Side-chain swaps in a minibinder against a bacterial sensor protein

The target was the two-component hybrid sensor and regulator of Sandaracinus amylolyticus, possibly a single domain of it.

Target sequence: MDVVIVDDHDDTREVAAEVLRLQGFAVRDFARAEDALDAMESEPPRAAIIDLTLGAMSGEDLARKLRSTGTADHVALVAMTGHTSARENEERLWDCVLIKPVDPFDLARTLRDIVAQK

Starting binder sequence: SEAVRRELDYTRRMIVIFRLMIRMLRRHTRESGDERKRAEWRATIREKAVGIGELEVLRRRLERLAPESN

Predicted structure:
């Protein structure tokens, strides 16, 4: 399964990428939303895991752009957030919202489940 | 054997993952003011450190059973 990870914390991003690669995922990872957007528009993944606390472009802005261009029509969009607020999915941007901390070993099962439903 | 080589690859990759997790958890501990969470993360760090030691013993044994050609 082809997956994109967007997270500006190198340690968190690297852990998630390595665990997913161990579990058979093809992972492209990005520290910056702009780079992730360019890559996903060029080659859409099956799923994208996006940290909502990104720097200049928020994870919500990235999801809106993907939805507005139709790029995300067949991409499972997964948000990662430190909040328990229900507001993070009021626009229906996300197919799933995960509350940090997320066990990276549980993440692979979650992704397979989300993609199977979509 | 092929099975031994696959297990060696998995073991090596798990060591890398545990080291990365320790680095991530140390950052979480430094950044949090929640003492309960900090204690939980320190305990997990200790568990992963013990796990690395066990995996390195296994890695060395597997390397003897499936010597690298290069």
């Amino acid at each position: 399964m082809d997956v994109v990870i967007v997270d500006d914390h190198d340690d968190t991003r690297e852990v998630a990428a390595e665990v997913l690669r161990l579990q058979g995922f093809a992972v492209r990872d990005f520290a910056r939303a702009e780079d992730a957007l360019d890559a996903m528009e060029s080659e859409p993944p099956r799923a994208a895991i996006i940290d909502l606390t990104l720097g200049a472009m928020s994870g919500e802005d990235l999801a809106r752009k993907l939805r507005s261009t139709g790029t995300a029509d067949h991409v499972a969009l997964v948000a990662m957030t430190g909040h328990t607020s229900a507001r993070e999915n009021e626009e229906r941007l996300w197919d799933c919202v995960l509350i940090k901390p997320v066990d990276p070993f549980d993440l692979a099962r979650t992704l397979r489940d989300i993609v199977a439903q979509k | 054997s092929e099975a031994v080589r696959r297990e060696l690859d998995y073991t090596r990759r798990m060591i890398v993952i545990f080291r990365l997790m320790i680095r991530m958890l140390r950052r979480h501990t430094r950044e949090s003011g929640d003492e309960r969470k900090r204690a939980e993360w320190r305990a997990t760090i200790r568990e992963k450190a013990v796990g690395i030691g066990e995996l390195e013993v296994l890695r060395r044994r597997l390397e003897r059973l499936a010597p690298e050609s290069n």

All structures and changes in binding described here were predicted by computation, and none was confirmed by measurement.

Introduced into the binder's first helix, the swap of arginine 13 to methionine was a predicted improvement for binding. Arg13 had packed against the target's Leu22, whereas methionine only grazed Leu22 and Glu18. Further along, binder Leu20 gained contact with target Val15, and binder Met24 and Leu25 with target Pro101, while some other packing was lost. The benefit may have come from this resettling, since the contacts at position 13 did not explain it. The variant became the incumbent, the design against which the next swaps were compared.

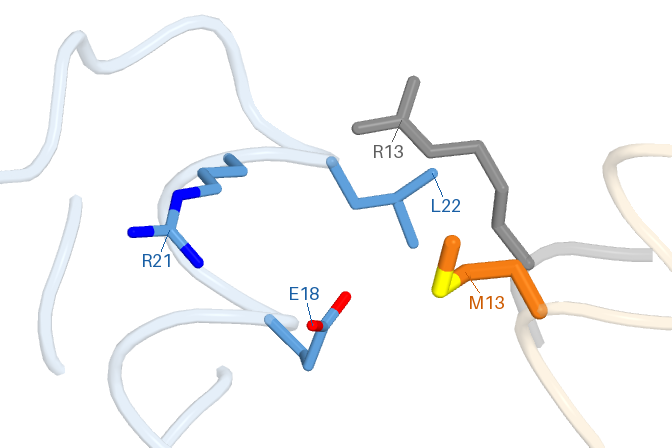
Arginine 13 to methionine near target Glu18, Arg21 and Leu22, with the old side chain in gray, the new one in orange and target residues in blue. In every panel, a dashed line is a polar contact in that particular model; the description keeps to bonds found in a majority of the models.

With methionine 13 and arginine 23 both changed to glutamate, the predicted affinity was far lower than the incumbent's. No reliable bound arrangement emerged. Binder Met13 had lain by target Glu18, and binder Arg23 had packed on target Asp11 and formed a salt bridge with Glu14. Both swaps thus put negative charge near acidic residues, making repulsion plausible, although their shares could not be separated.

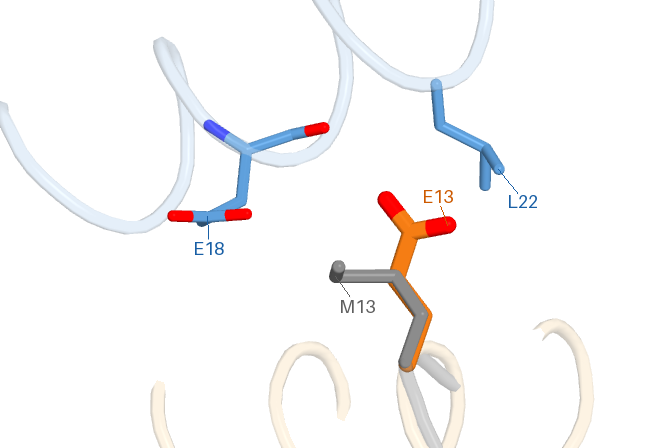
Methionine 13 to glutamate, laid onto the earlier design's pose, with target Glu18 and Leu22.

Swapping leucine 20 to alanine yielded a binder predicted to grip the target far less firmly. Leucine had rested on the target's Glu14 and Val15, and without it the binder could not be placed with confidence. Alanine's single methyl group was probably too short to cover this stretch of target helix.

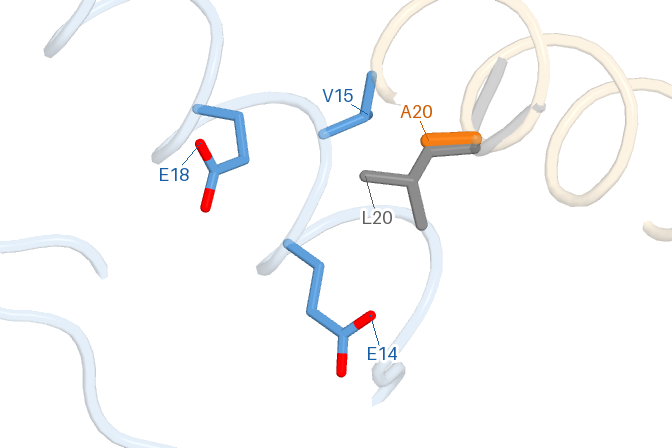
Leucine 20 to alanine, superimposed on the earlier design's pose, with target Glu14, Val15 and Glu18.

When arginine 27 was changed to asparagine, the modelled hold became much looser. The arginine had packed on the target's His9 and Asp11, formed a salt bridge with Asp11 and hydrogen-bonded to Thr12, despite the like charge of target Lys100 nearby. The variant had no dependable binding position, presumably because short, neutral asparagine offered neither the reach nor the charge for this network.

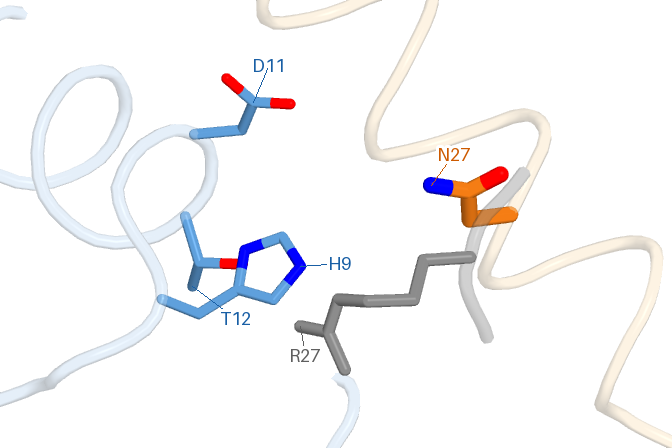
Arginine 27 to asparagine, with target His9, Asp11 and Thr12.

Arginine 23 to lysine was a neutral change for predicted binding. Lysine kept the packing on target Asp11 but not the salt bridge to Glu14, which suggested that this bridge contributed little. The incumbent retained Arg23.

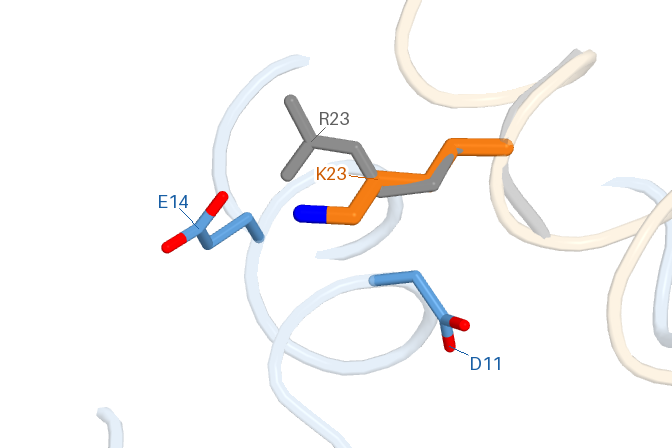
Arginine 23 to lysine beside target Asp11 and Glu14.

The variant combining leucine 20 to methionine with arginine 27 to tyrosine had a far lower computed affinity than the incumbent. Its placement on the target was uncertain. Methionine put a flexible chain where branched leucine had met target Glu14 and Val15, and tyrosine could not form a salt bridge with target Asp11. The earlier asparagine result suggested that losing Arg27 might suffice, leaving the effect of methionine unknown.

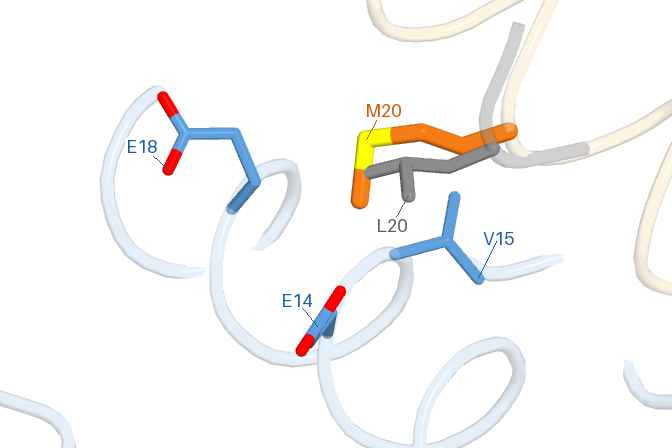
Leucine 20 to methionine, with target Glu14, Val15 and Glu18.

Methionine 14 to leucine gave a binder expected to grip much less firmly. Both side chains packed on the target's Phe105. Elsewhere, binder Met21 gained target Val15, but binder Leu20 lost it and binder Met24 lost target Pro101. Branched leucine may have seated the helix differently, though these modest changes did not account for so large a penalty.

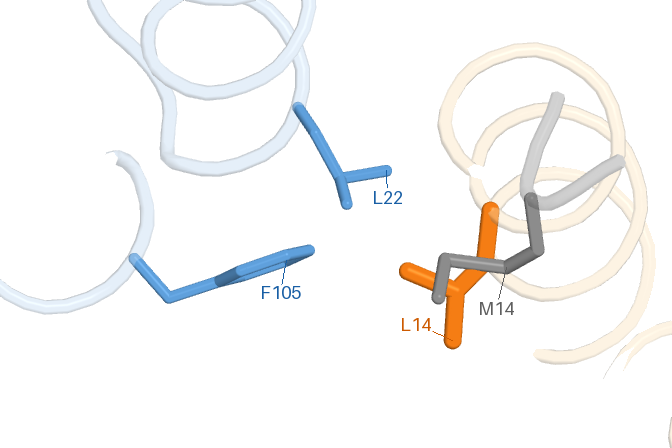
Methionine 14 to leucine near target Leu22 and Phe105.

With histidine 28 changed to tryptophan, the predicted hold was far looser. Histidine had lain against the target's loop residues Lys100 and Pro101, whereas tryptophan touched only Pro101. Binder Met24 and Leu25 both lost Pro101, and although binder Met21 and Met24 reached target Val15 and binder Ile17 reached target Leu22, binder Leu20 lost Val15. The larger ring may have pushed its neighbours away from the loop.

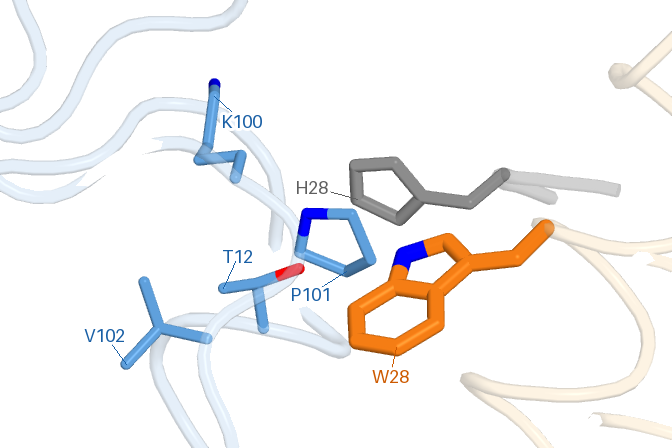
Histidine 28 to tryptophan, with target Thr12, Lys100, Pro101 and Val102.

Introduced midway along the first helix, methionine 21 to tryptophan improved predicted binding. Methionine had packed on the target's Pro104 and Phe105, and tryptophan kept both while extending to Asp103. Binder Met24 also gained target Val15, while binder Ile17 gave up Phe105. The broad indole ring probably covered this largely nonpolar patch more fully. This variant became the incumbent.

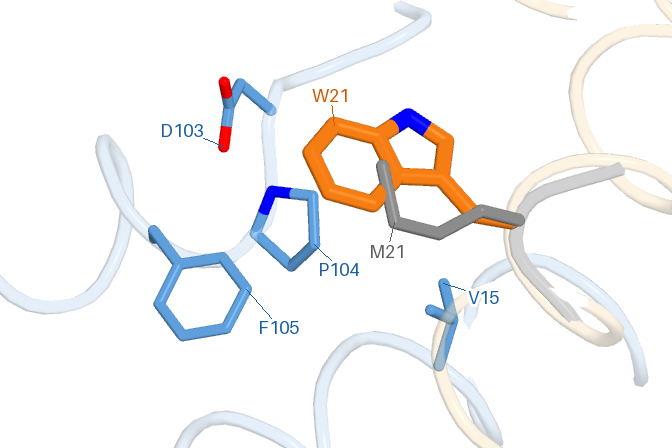
Methionine 21 to tryptophan, with target Val15, Asp103, Pro104 and Phe105.

For the variant pairing arginine 12 to glutamine with arginine 61 to leucine, predicted affinity was about the same as the incumbent's. Neither position, in the first and second helix respectively, touched the target consistently before or after. Binder His28 lost its contact with target Lys100 at no evident cost. The swaps were not kept.

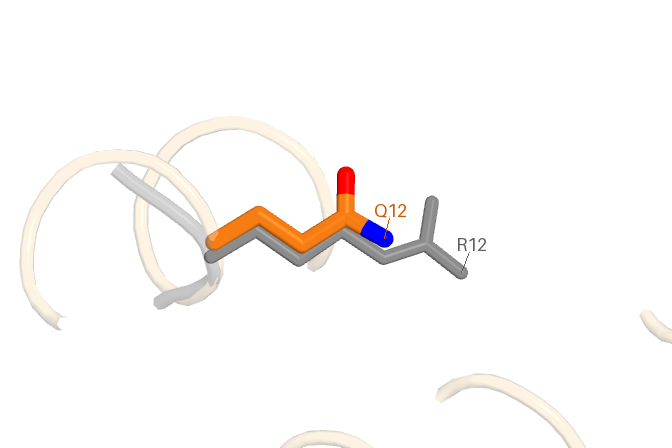
Arginine 12 to glutamine, with no target residue close enough to be drawn.

Glutamate 56 to arginine yielded a binder modelled to grip about as firmly as the incumbent. Neither side chain made lasting contact with the target from this site in the second helix, which probably explained why reversing the charge mattered so little. Glu56 stayed.

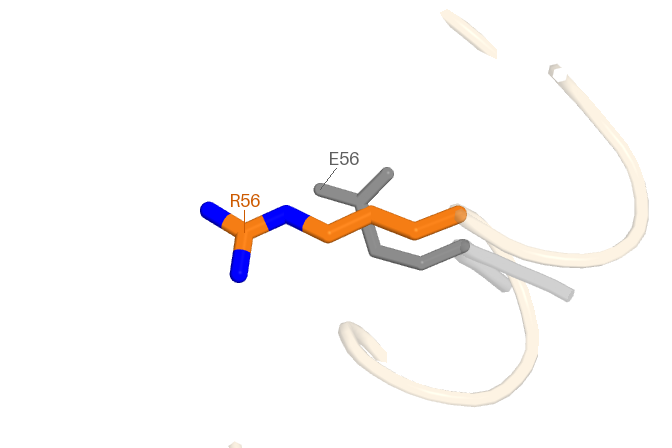
Glutamate 56 to arginine, with no target residue within drawing range.

Changing methionine 24 to lysine made the computed hold far looser. Methionine had spanned Asp11, Thr12 and Val15 in the target's helix and Pro101 in its loop, and the lysine variant found no reliable position. Although Asp11 was close, placing a charge against valine and proline probably cost more than any attraction could repay.

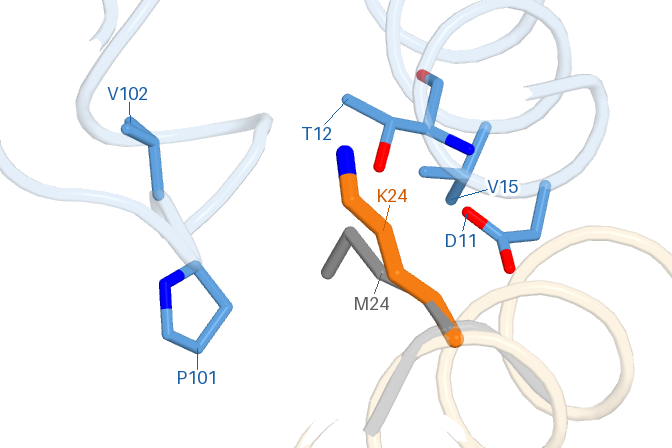
Methionine 24 to lysine, laid onto the earlier design's pose, with target Asp11, Thr12, Val15, Pro101 and Val102.

Tryptophan 21 to arginine was a large setback for predicted binding. The packing on target Asp103, Pro104 and Phe105 gave way to an uncertain complex. Since methionine and tryptophan had both been accommodated, the site appeared to need nonpolar surface more than a charged partner for Asp103.

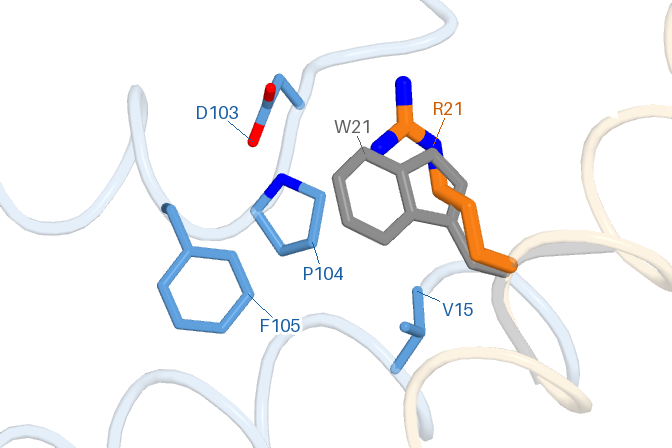
Tryptophan 21 to arginine, superimposed on the earlier design's pose, with target Val15, Asp103, Pro104 and Phe105.

The alanine 66 to valine variant had essentially the incumbent's predicted affinity. Near the end of the binder's second helix, neither residue engaged the target steadily, so the added bulk apparently had nothing there to act on. Alanine was retained.

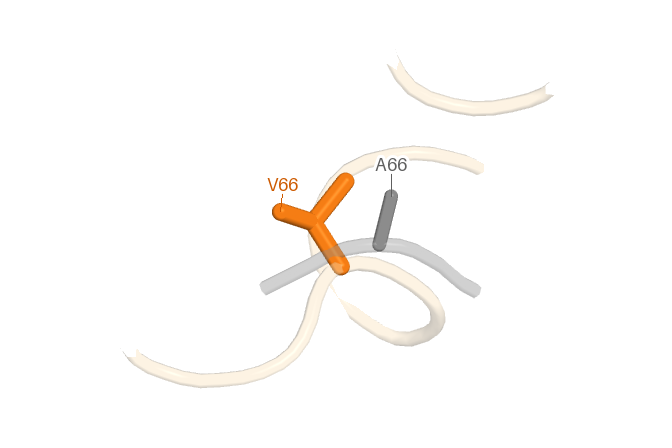
Alanine 66 to valine, with no target residue near enough to be shown.

Together, leucine 25 to tyrosine and arginine 27 to lysine produced a binder predicted to grip far less firmly. It could not be confidently positioned. Tyrosine may have crowded target Pro101, where leucine had packed. Lysine kept the positive charge but lacked the guanidinium group that had let arginine bond to both target Asp11 and Thr12. Either swap could have been responsible.

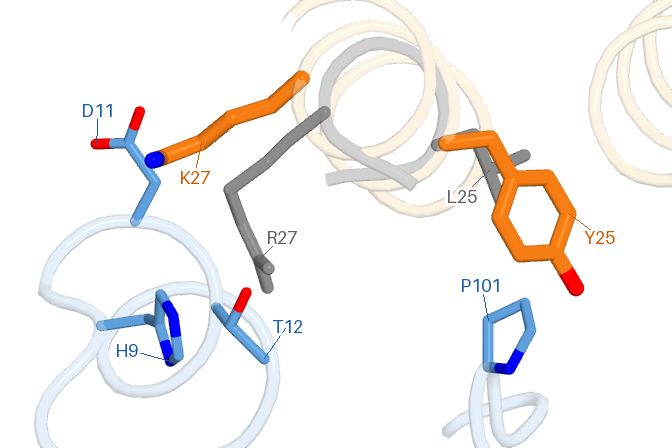
Arginine 27 to lysine and leucine 25 to tyrosine, with target His9, Asp11, Thr12 and Pro101.

With arginine 27 changed to leucine, the predicted hold was looser. Leucine still packed on target Asp11, but the salt bridge, the hydrogen bond to Thr12 and the contact with His9 disappeared. The binder shifted: its Ile17 moved from target Glu18 and Val19 to Gln23 and Pro104, and its Val16 replaced its Tyr10 on target Leu22. Arginine's polar bonds therefore seemed to help fix the helix in place.

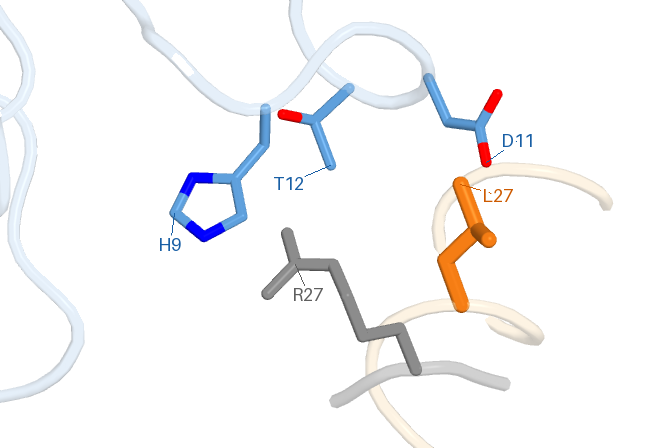
Arginine 27 to leucine beside target His9, Asp11 and Thr12.

Introduced together, methionine 13 to arginine and proline 67 to arginine were a predicted improvement. The restored Arg13 packed on target Leu22, as methionine had, and added a salt bridge to target Glu18 that the starting design had lacked. Position 67, in the second helix, had no steady target contact with either residue. The bridge was a plausible cause, but neither swap was isolated, and methionine had earlier outperformed arginine, so the preference at position 13 may have depended on the rest of the binder. Both swaps passed into the new incumbent.

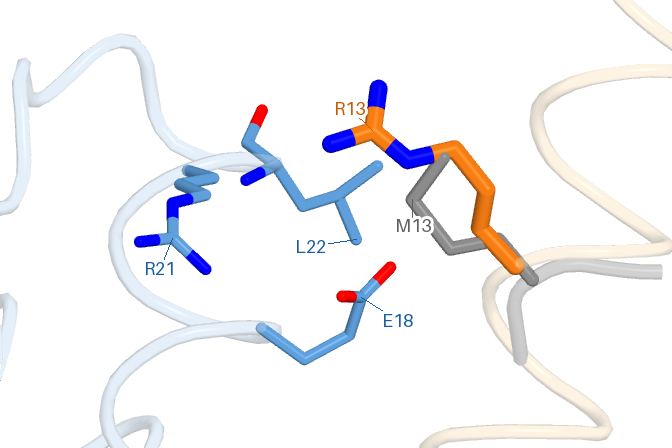
Methionine 13 to arginine, with target Glu18, Arg21 and Leu22.

The variant carrying arginine 13 to tryptophan and arginine 23 to valine had a far lower predicted affinity than the incumbent. No trustworthy complex was obtained. Tryptophan could not form the salt bridge to target Glu18 and added bulk by Leu22, while valine replaced an arginine that had only brushed target Asp11 and Glu14. Removing two positive charges from beside an acidic surface may have mattered, but the effects could not be told apart.

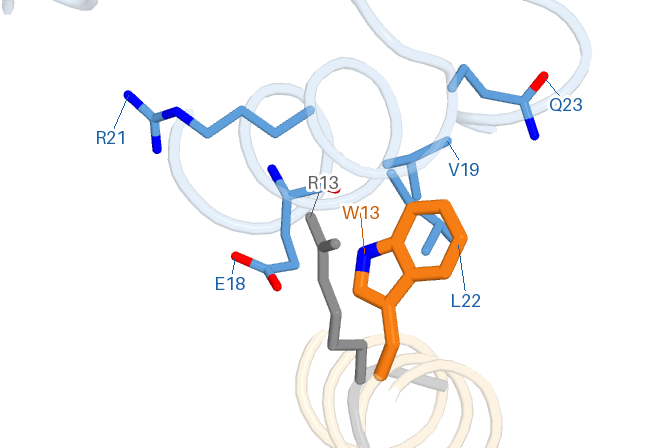
Arginine 13 to tryptophan, laid onto the earlier design's pose, with target Glu18, Val19, Arg21, Leu22 and Gln23.

The best design overall was the incumbent carrying Trp21 and Arg67, its only differences from the start. It was predicted to bind far better than the starting binder, through a confidently modelled interface.

Final binder sequence: SEAVRRELDYTRRMIVIFRLWIRMLRRHTRESGDERKRAEWRATIREKAVGIGELEVLRRRLERLARESN

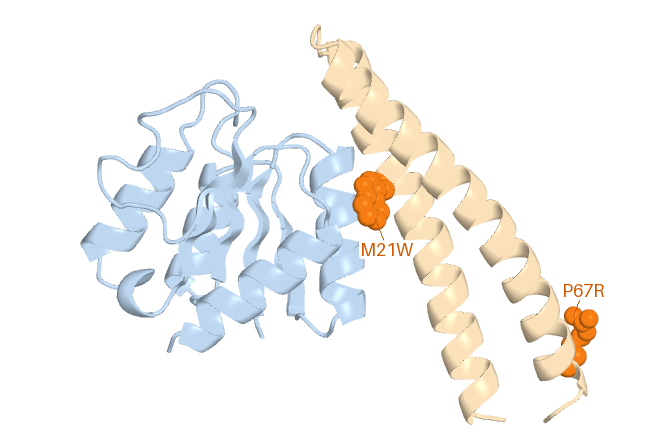
The final complex, with the target in pale blue, the binder in pale orange and side chains that differ from the start as orange spheres.

Taken together, the predictions favored a binder helix with a nonpolar face flanked by positive charge. That face comprised Tyr10 on target Leu22, Met14 on target Phe105, Ile17 on target Glu18, Val19 and Leu22, Leu20 on target Glu14 and Val15, and Trp21 on target Asp103 to Phe105. The target's Pro101 was covered by binder Met24, Leu25, His28 and, from the second helix, Trp41. Binder position 27 favored arginine, bonded to target His9, Asp11 and Thr12, and every variant replacing it fared worse. Position 13 accepted methionine or an arginine paired with target Glu18, and position 23 accepted arginine or lysine. The predictions argued against positive charge at 21 or 24, alanine at 20, leucine at 14, tryptophan at 28, and paired swaps that left both 13 and 23 acidic or hydrophobic. Swaps at 12, 56, 61 and 66, away from the interface, made little predicted difference.